# Mutating a nanobody against a bacterial cytoplasmic protein

Target, a bacterial cytoplasmic protein or one domain of it: MINHFEEAHRFSRFNRKSLESDSTCGCFYCIEIYHPEKIDDWADEDENTAICPYCGIDSVIGESSGYPITKEFLKSMHEVWF

Starting nanobody (both chains numbered sequentially): QVQLQESGGGLVQAGGSLRLSCAASGRTDSIYYMGWFRQAPGTEREFVAAIRTSSGRTYYADSVKGRFTISIDKAKNTVYLQMNSLKPEDTAVYYCAARDPSARRPGEFYWGQGTQVTVSS

Predicted structure:
Amino acid sequence: MINHFEEAHRFSRFNRKSLESDSTCGCFYCIEIYHPEKIDDWADEDENTAICPYCGIDSVIGESSGYPITKEFLKSMHEVWF
Amino acid sequence: QVQLQESGGGLVQAGGSLRLSCAASGRTDSIYYMGWFRQAPGTEREFVAAIRTSSGRTYYADSVKGRFTISIDKAKNTVYLQMNSLKPEDTAVYYCAARDPSARRPGEFYWGQGTQVTVSS
């Protein structure tokens, strides 16, 4: 059975192109929600994975993931992964 | 394999300072993130500060901004947390954390054993 909070983390890796077209993203570690333009650091060898500008953790998802970018959803993801 | 060893914890009066150290050993060449988390009894582990090992870019929780400073000595593979203007609410076990690109899951860090920081009034 697929848990939405578990499945959603797959959109936190290699997400540079998706985030460039989004207007909203959030970090499921620190629960900050912001415009992707705030992202100025990128992880992995190809620099394609967003790093949260507030906590430095690669746990950012955008609205293009199809999941709600709300504090409630991000807090639920936090409880699954952290 | 990465091993992390914290030091520098202790008891200090409110308004005082402490400096924590975390020495990394083992396969450290790919670590891109080192930082500090803390946990008080009955609470979940919370982010404090982190540093990007290649660029030196720093990140801070709002609760410590302006009071804590993270730094790195790349030659020693050691990160430091300078804690100034300490408050009783800073009392916690402080854990060093490291992350490398092989981590497949969001919560996968290498962790130290922790060092106790106690701030009395």

All structures and binding effects described here were predicted by computation, not measured experimentally.

## Trial 1

The nanobody received p.Arg52Lys in CDR2 and p.Arg99Tyr in CDR3. Arg52 had formed a salt bridge with target Asp41, packed against Ile51 and hydrogen-bonded to the Trp42 backbone; Arg99 had paired with target Asp58. Predicted affinity fell sharply, so the starting sequence remained the working design. No reliable complex emerged, possibly because neutral tyrosine could not replace the charge facing Asp58.

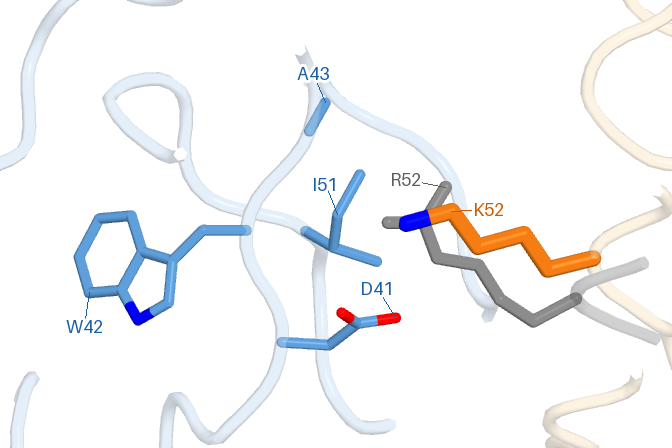
Nanobody p.Arg52Lys near target Asp41, Trp42 and Ile51, with the old side chain gray, the new one orange and target residues blue. Only one of the repeated predictions is pictured each time, with dashes for its possible hydrogen bonds; the text follows the consensus of the predictions, so the two can differ.

## Trial 2

Here p.Arg52Lys was combined with p.Arg57His, removing a CDR2 salt bridge to target Asp40. Predicted affinity was essentially unchanged, and neither mutation was kept. Lys52 reproduced the arginine's contacts, while His57 hydrogen-bonded to target Asp41. This tolerance of lysine pointed toward p.Arg99Tyr as the problem in trial 1.

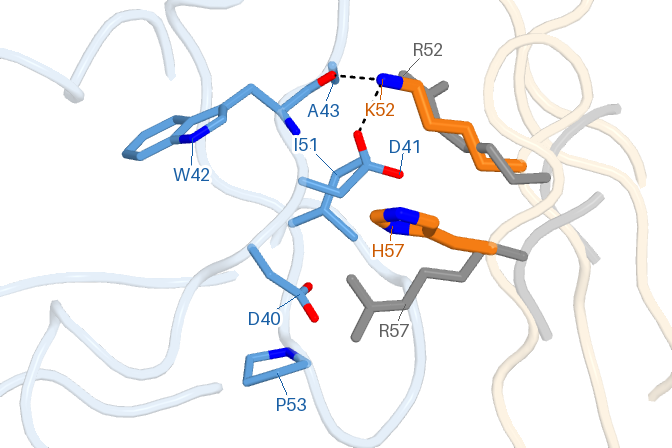
Nanobody p.Arg52Lys and p.Arg57His near target Asp40, Asp41 and Ile51.

## Trial 3

This trial introduced p.Arg57Tyr, p.Tyr59Gln and p.Gly107Leu. Arg57 had paired with target Asp40, and Gly107 in CDR3 had grazed target Trp81 and Phe82. Tyr59 in CDR2 had hydrogen-bonded to target Asp41 and lain against Pro53, Cys55 and Gly56. A large predicted loss followed, with no dependable binding pose. Glutamine probably lacked the flat surface needed to cover that target loop, although any of the mutations could have contributed.

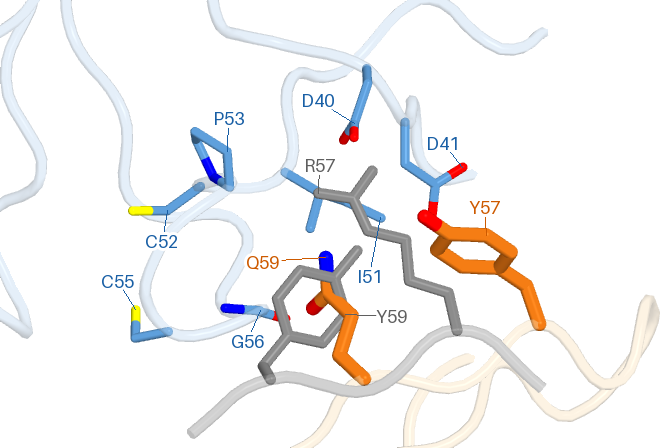
Nanobody p.Tyr59Gln and p.Arg57Tyr near target Asp40, Asp41, Pro53 and Cys55.

## Trial 4

The mutations p.Met34Val in CDR1 and p.Ser55Arg in CDR2 replaced residues with no persistent target contact. Predicted affinity rose, and both entered the working design. Val34 stayed out of contact, whereas Arg55 formed a salt bridge with target Glu47. A long, positive side chain reaching this acidic loop was the likelier source of the gain, though it was not tested alone.

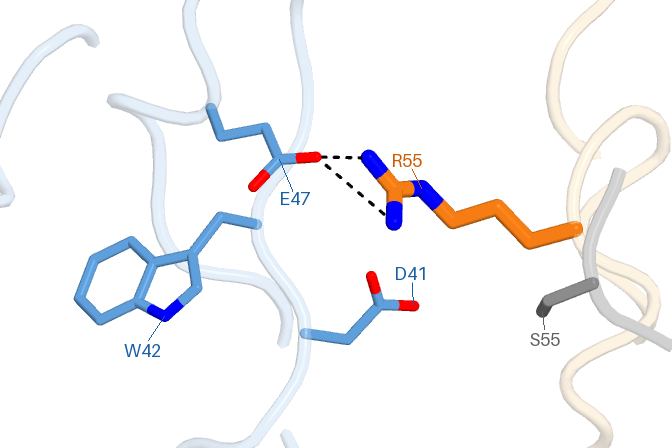
Nanobody p.Ser55Arg near target Asp41 and Glu47.

## Trial 5

In CDR3, p.Ala103Gly altered a residue that brushed target Arg13, and p.Pro106Ile replaced a proline nestled against target His9, Phe28, Trp81 and Phe82. The pair brought a predicted loss and was discarded. Ile106 touched target His9 and Arg13 but left the other aromatic rings, suggesting that proline's compact ring fitted them better.

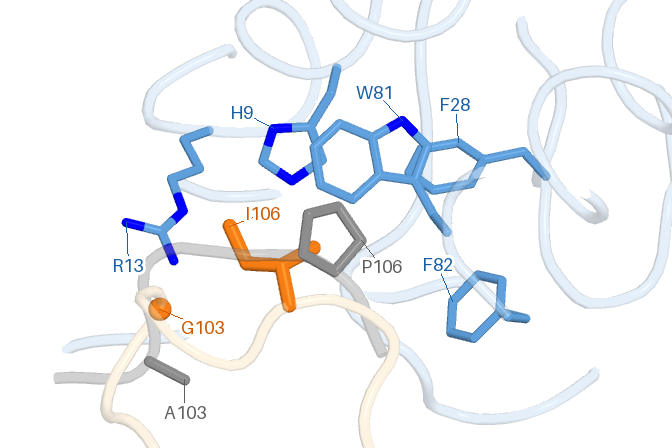
Nanobody p.Pro106Ile and p.Ala103Gly near target His9, Arg13, Phe28, Trp81 and Phe82.

## Trial 6

Next came p.Ala50Tyr and p.Tyr59Met in CDR2. Ala50 had lightly touched target Cys55, while Tyr59 had covered the surrounding loop and hydrogen-bonded to target Asp41. Predicted affinity dropped steeply. The model found no convincing complex; Tyr50 may have crowded the loop, and Met59 offered neither a ring nor a hydroxyl.

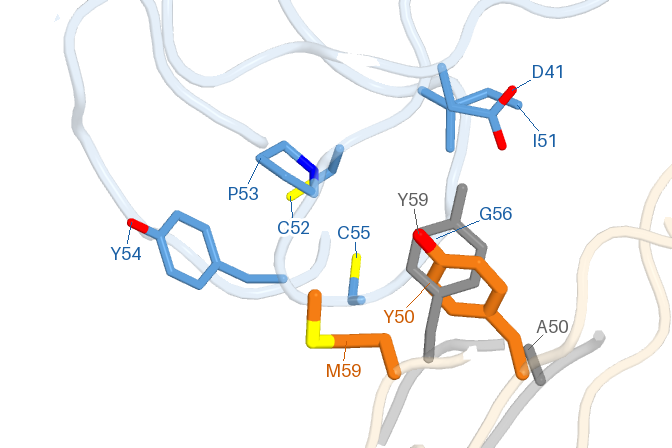
Nanobody p.Tyr59Met and p.Ala50Tyr near target Asp41, Pro53 and Cys55.

## Trial 7

The mutations p.Arg52Tyr and p.Arg55Ser removed salt bridges to target Asp41 and Glu47, respectively, and p.Pro106Gly removed the ring facing the target's aromatic cluster. The predicted loss was severe, and the nanobody could not be placed reliably. Ser55 had supported a complex in the starting design, so the other two mutations were stronger suspects.

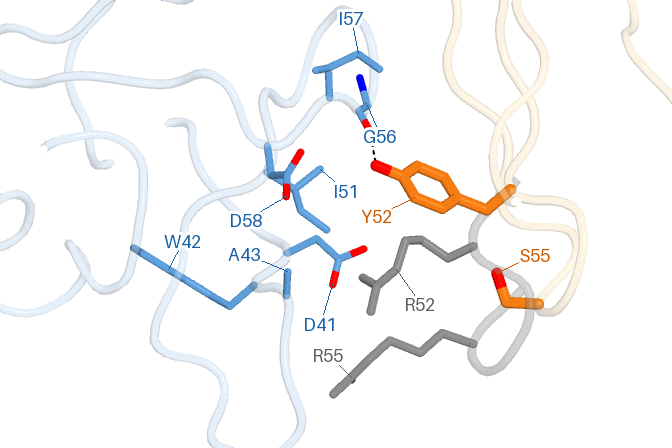
Nanobody p.Arg52Tyr and p.Arg55Ser near target Asp41, Trp42 and Ile51.

## Trial 8

With p.Tyr33Trp, a CDR1 ring resting on target Gly56 and Ile57 was enlarged, while p.Arg55Phe replaced the partner of target Glu47. Predicted affinity fell, leaving the working design as it was. Trp33 kept the packing and hydrogen-bonded to the target Gly56 backbone, but Phe55 made no lasting contact. The missing salt bridge was a plausible cause.

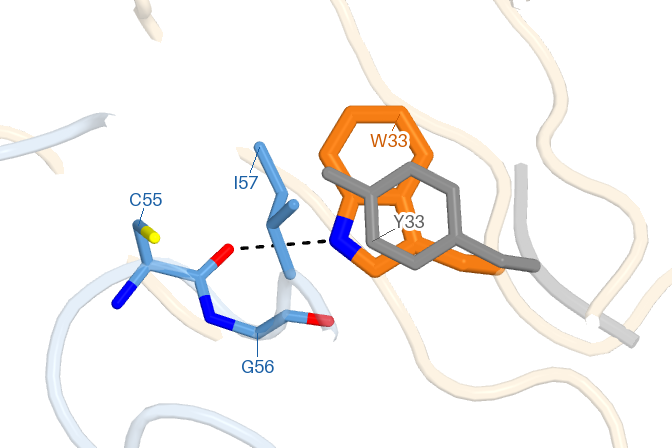
Nanobody p.Tyr33Trp near target Cys55, Gly56 and Ile57.

## Trial 9

This trial paired p.Tyr32Arg in CDR1 with p.Arg105Tyr in CDR3. Tyr32 had hydrogen-bonded to target Asp58, and Arg105 had leaned on target Trp81. The result was a predicted gain, and both were carried forward. Arg32 formed a salt bridge with target Asp44, and Tyr105 packed against Trp81. Charge complementarity, packing between aromatic rings, or both could have helped.

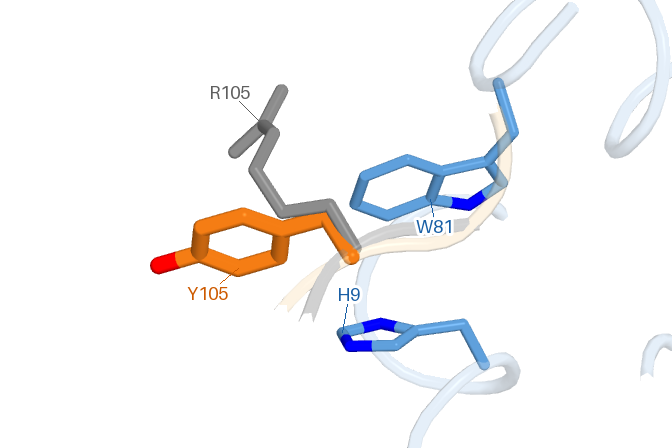
Nanobody p.Arg105Tyr near target His9 and Trp81.

## Trial 10

The mutations p.Tyr59His and p.Pro106Asp changed the residues covering the target's Pro53–Gly56 loop and aromatic cluster, respectively. Predicted affinity fell substantially. His59 retained only target Gly56. Asp106 paired with target Arg13, but gave up the aromatic packing and lay near the like-charged target Asp58. The new salt bridge apparently could not compensate for the lost packing.

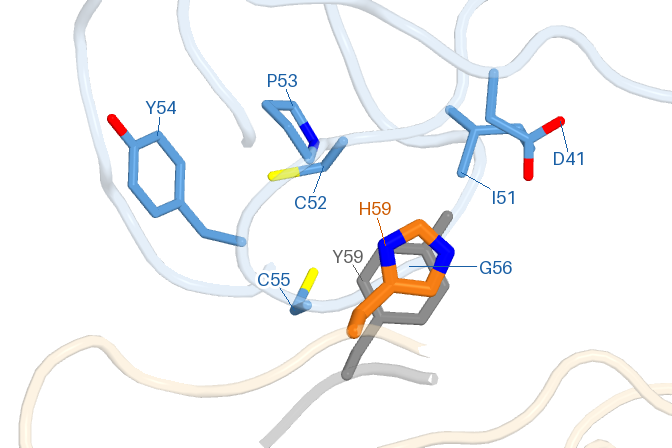
Nanobody p.Tyr59His near target Asp41, Pro53, Cys55 and Gly56.

## Trial 11

Here p.Tyr33Val accompanied p.Arg57Tyr. Tyr33 had packed against target Gly56 and Ile57 and hydrogen-bonded to the Cys55 backbone; Arg57 had paired with target Asp40. A large predicted loss ruled out the pair. Val33 reached only target Gly56, and Tyr57 scarcely touched Asp40. Valine was probably too short to stand in for the ring.

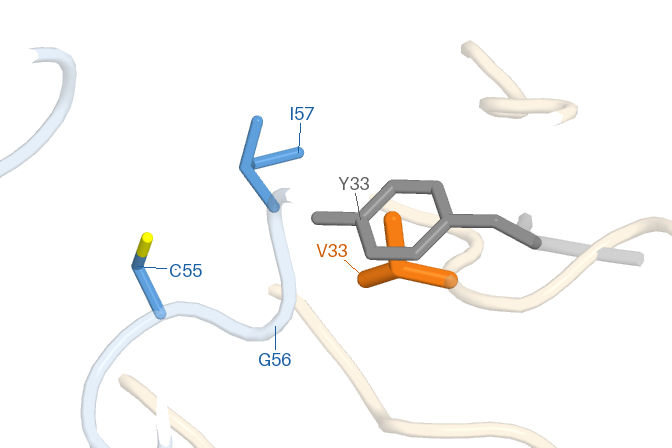
Nanobody p.Tyr33Val near target Cys55, Gly56 and Ile57.

## Trial 12

CDR3 received p.Arg99Pro, p.Tyr105Ala and p.Gly107Asp. Arg99 had paired with target Asp58, Tyr105 had rested on target Trp81, and Gly107 had skimmed target Trp81 and Phe82. Predicted affinity plunged. Pro99 and Asp107 made no stable contacts, and Ala105 hardly reached Trp81. Losing a salt bridge and aromatic packing together probably weakened the loop's hold.

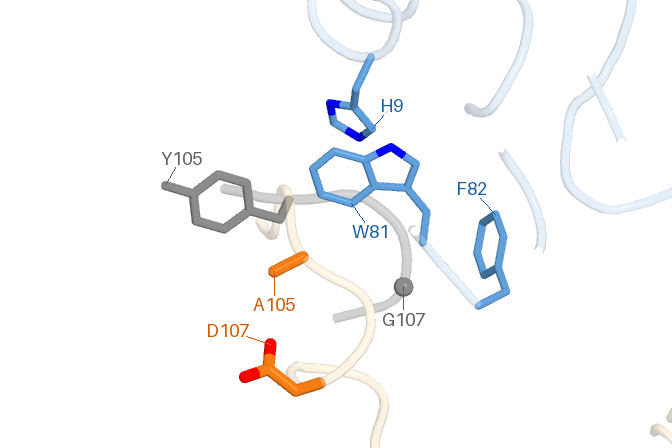
Nanobody p.Tyr105Ala and p.Gly107Asp near target His9, Trp81 and Phe82.

## Trial 13

The mutations p.Arg32Glu and p.Arg57Ile removed salt bridges to target Asp44 and Asp40, respectively. Predicted affinity held roughly steady, and the working design was retained. Glu32 had no regular partner, while Ile57 packed against target Asp41. Neither salt bridge therefore seemed essential, even though both involved the target's acidic loop.

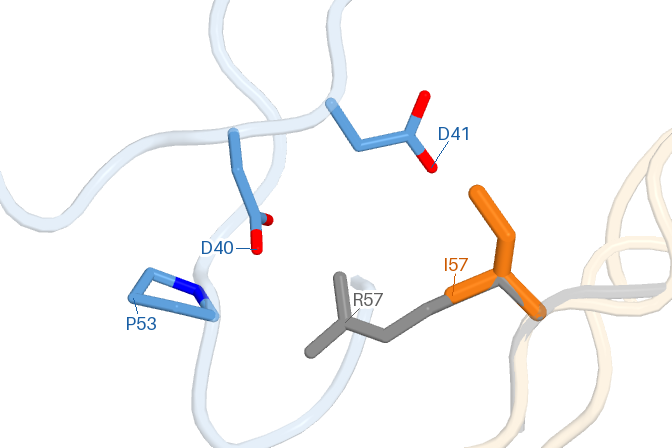
Nanobody p.Arg57Ile near target Asp40, Asp41 and Pro53.

## Trial 14

This trial combined p.Tyr59Arg, at the ring covering the target's Pro53–Gly56 loop, with p.Phe109Trp, at a CDR3 ring touching target Ile57 and Phe82. There was a large predicted loss. The nanobody shifted: Arg59 bonded to target Asp40 and the Pro53 backbone, and Trp109 hydrogen-bonded to target Asp58. These polar contacts seemed a poor exchange for the packing both positions lost.

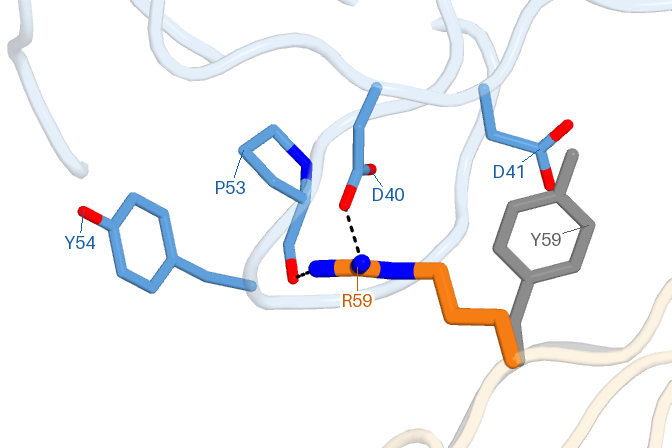
Nanobody p.Tyr59Arg near target Asp40, Asp41, Pro53 and Tyr54, with the old binder laid onto the new pose.

## Trial 15

The same two rings were replaced through p.Tyr59His and p.Phe109Leu. Predicted affinity fell far below that of the working design. His59 touched target Cys55 and Gly56 but missed Pro53, Tyr54 and Asp41, while Leu109 kept target Phe82 but lost Ile57. Both smaller side chains probably left gaps.

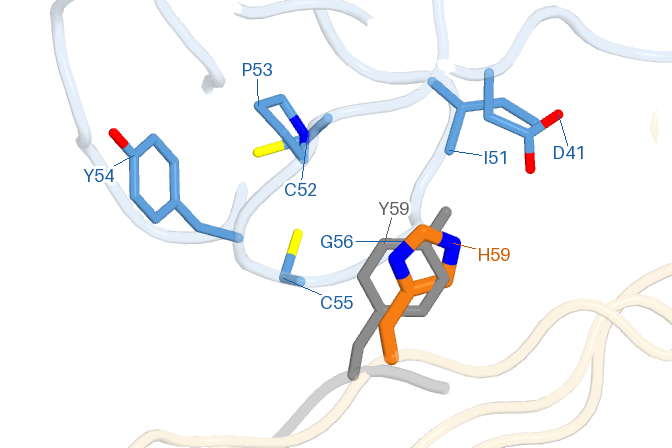
Nanobody p.Tyr59His near target Asp41, Pro53, Tyr54, Cys55 and Gly56.

## Trial 16

The mutations were p.Arg32Asn, p.Tyr105Trp and p.Gly107Arg. Arg32 had paired with target Asp44, Tyr105 had packed against target Trp81, and Gly107 had sat at the edge of target Trp81 and Phe82. The predicted loss was large. Trp105 still met Trp81, while Asn32 and Arg107 found no steady partners. The contacts gave no clear explanation, though replacing glycine may have strained CDR3.

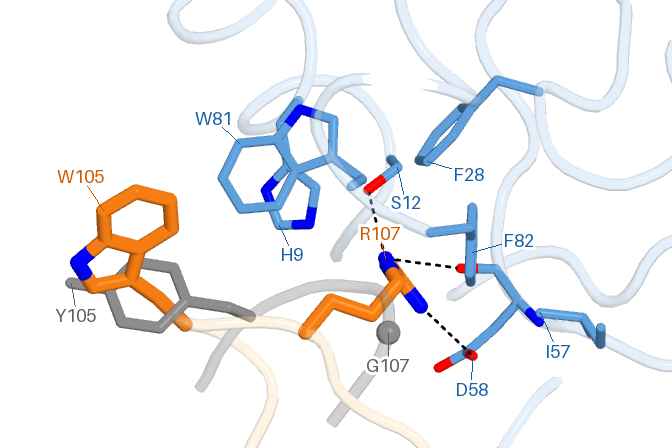
Nanobody p.Tyr105Trp and p.Gly107Arg near target His9, Phe28, Trp81 and Phe82.

## Trial 17

This trial introduced p.Ser54Arg in CDR2 with p.Pro101Arg and p.Glu108Asp in CDR3. Only Pro101 had touched the target, faintly, at Arg13 and Asp44. Predicted affinity rose, and all three joined the working design. Arg54 just reached target Asp44 and Glu45; the other two made no sustained contact. Nanobody Arg52 traded its bonds to target Asp41 and Trp42 for one to the Gly56 backbone. These contacts did not explain the gain, but added positive charge may have suited the acidic surface.

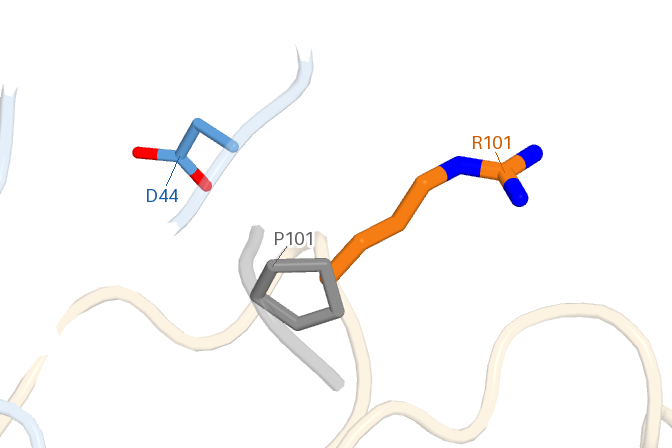
Nanobody p.Pro101Arg near target Asp44.

## Trial 18

In CDR3, p.Arg104Asp reversed a charge that grazed target Arg13, and p.Phe109Met replaced the ring against target Ile57. Predicted affinity fell heavily, and both were rejected. Asp104 only brushed target His9 and Arg13, and Met109 still packed against Ile57. With so little change in contacts, reduced positive charge and a looser fit remained conjectures.

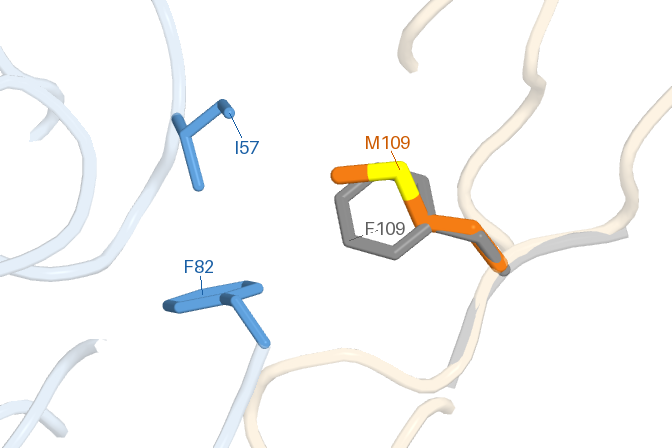
Nanobody p.Phe109Met near target Ile57 and Phe82.

## The resulting design

The best design came from trial 17. It carried p.Tyr32Arg, p.Met34Val, p.Ser54Arg, p.Ser55Arg, p.Pro101Arg, p.Arg105Tyr and p.Glu108Asp, and showed a large predicted gain over the start, with a confidently modelled interface.

Final sequence: QVQLQESGGGLVQAGGSLRLSCAASGRTDSIRYVGWFRQAPGTEREFVAAIRTRRGRTYYADSVKGRFTISIDKAKNTVYLQMNSLKPEDTAVYYCAARDRSARYPGDFYWGQGTQVTVSS

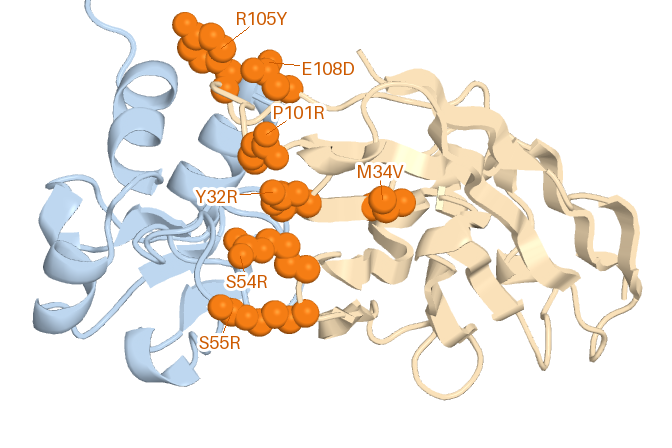
The final complex, with the target pale blue, the nanobody pale orange and side chains that differ from the start as orange spheres.

## What this target wants from a binder

The predictions favored aromatic cover for the target's Pro53–Ile57 loop, supplied by nanobody Tyr33, Tyr59 and Phe109, with framework Phe47 against target Cys55 and Phe37 against target Tyr29. The target's cluster of His9, Phe28, Trp81 and Phe82 suited the nanobody's compact Pro106, with Tyr105 alongside Trp81.

Around this packing, they favored positive side chains: nanobody Arg55 facing target Asp41 and Glu47, Arg99 facing target Asp58, and arginine or lysine at position 52, beside target Ile51. Nanobody positions 32 and 57 were more forgiving.

They weighed against shrinking Tyr33, trading packing for polar contacts, and replacing Tyr59, Arg99, Pro106, Gly107 or Phe109. Every variant altering one of those residues showed a predicted loss, although each carried other mutations too, so the individual contributions remained inferences.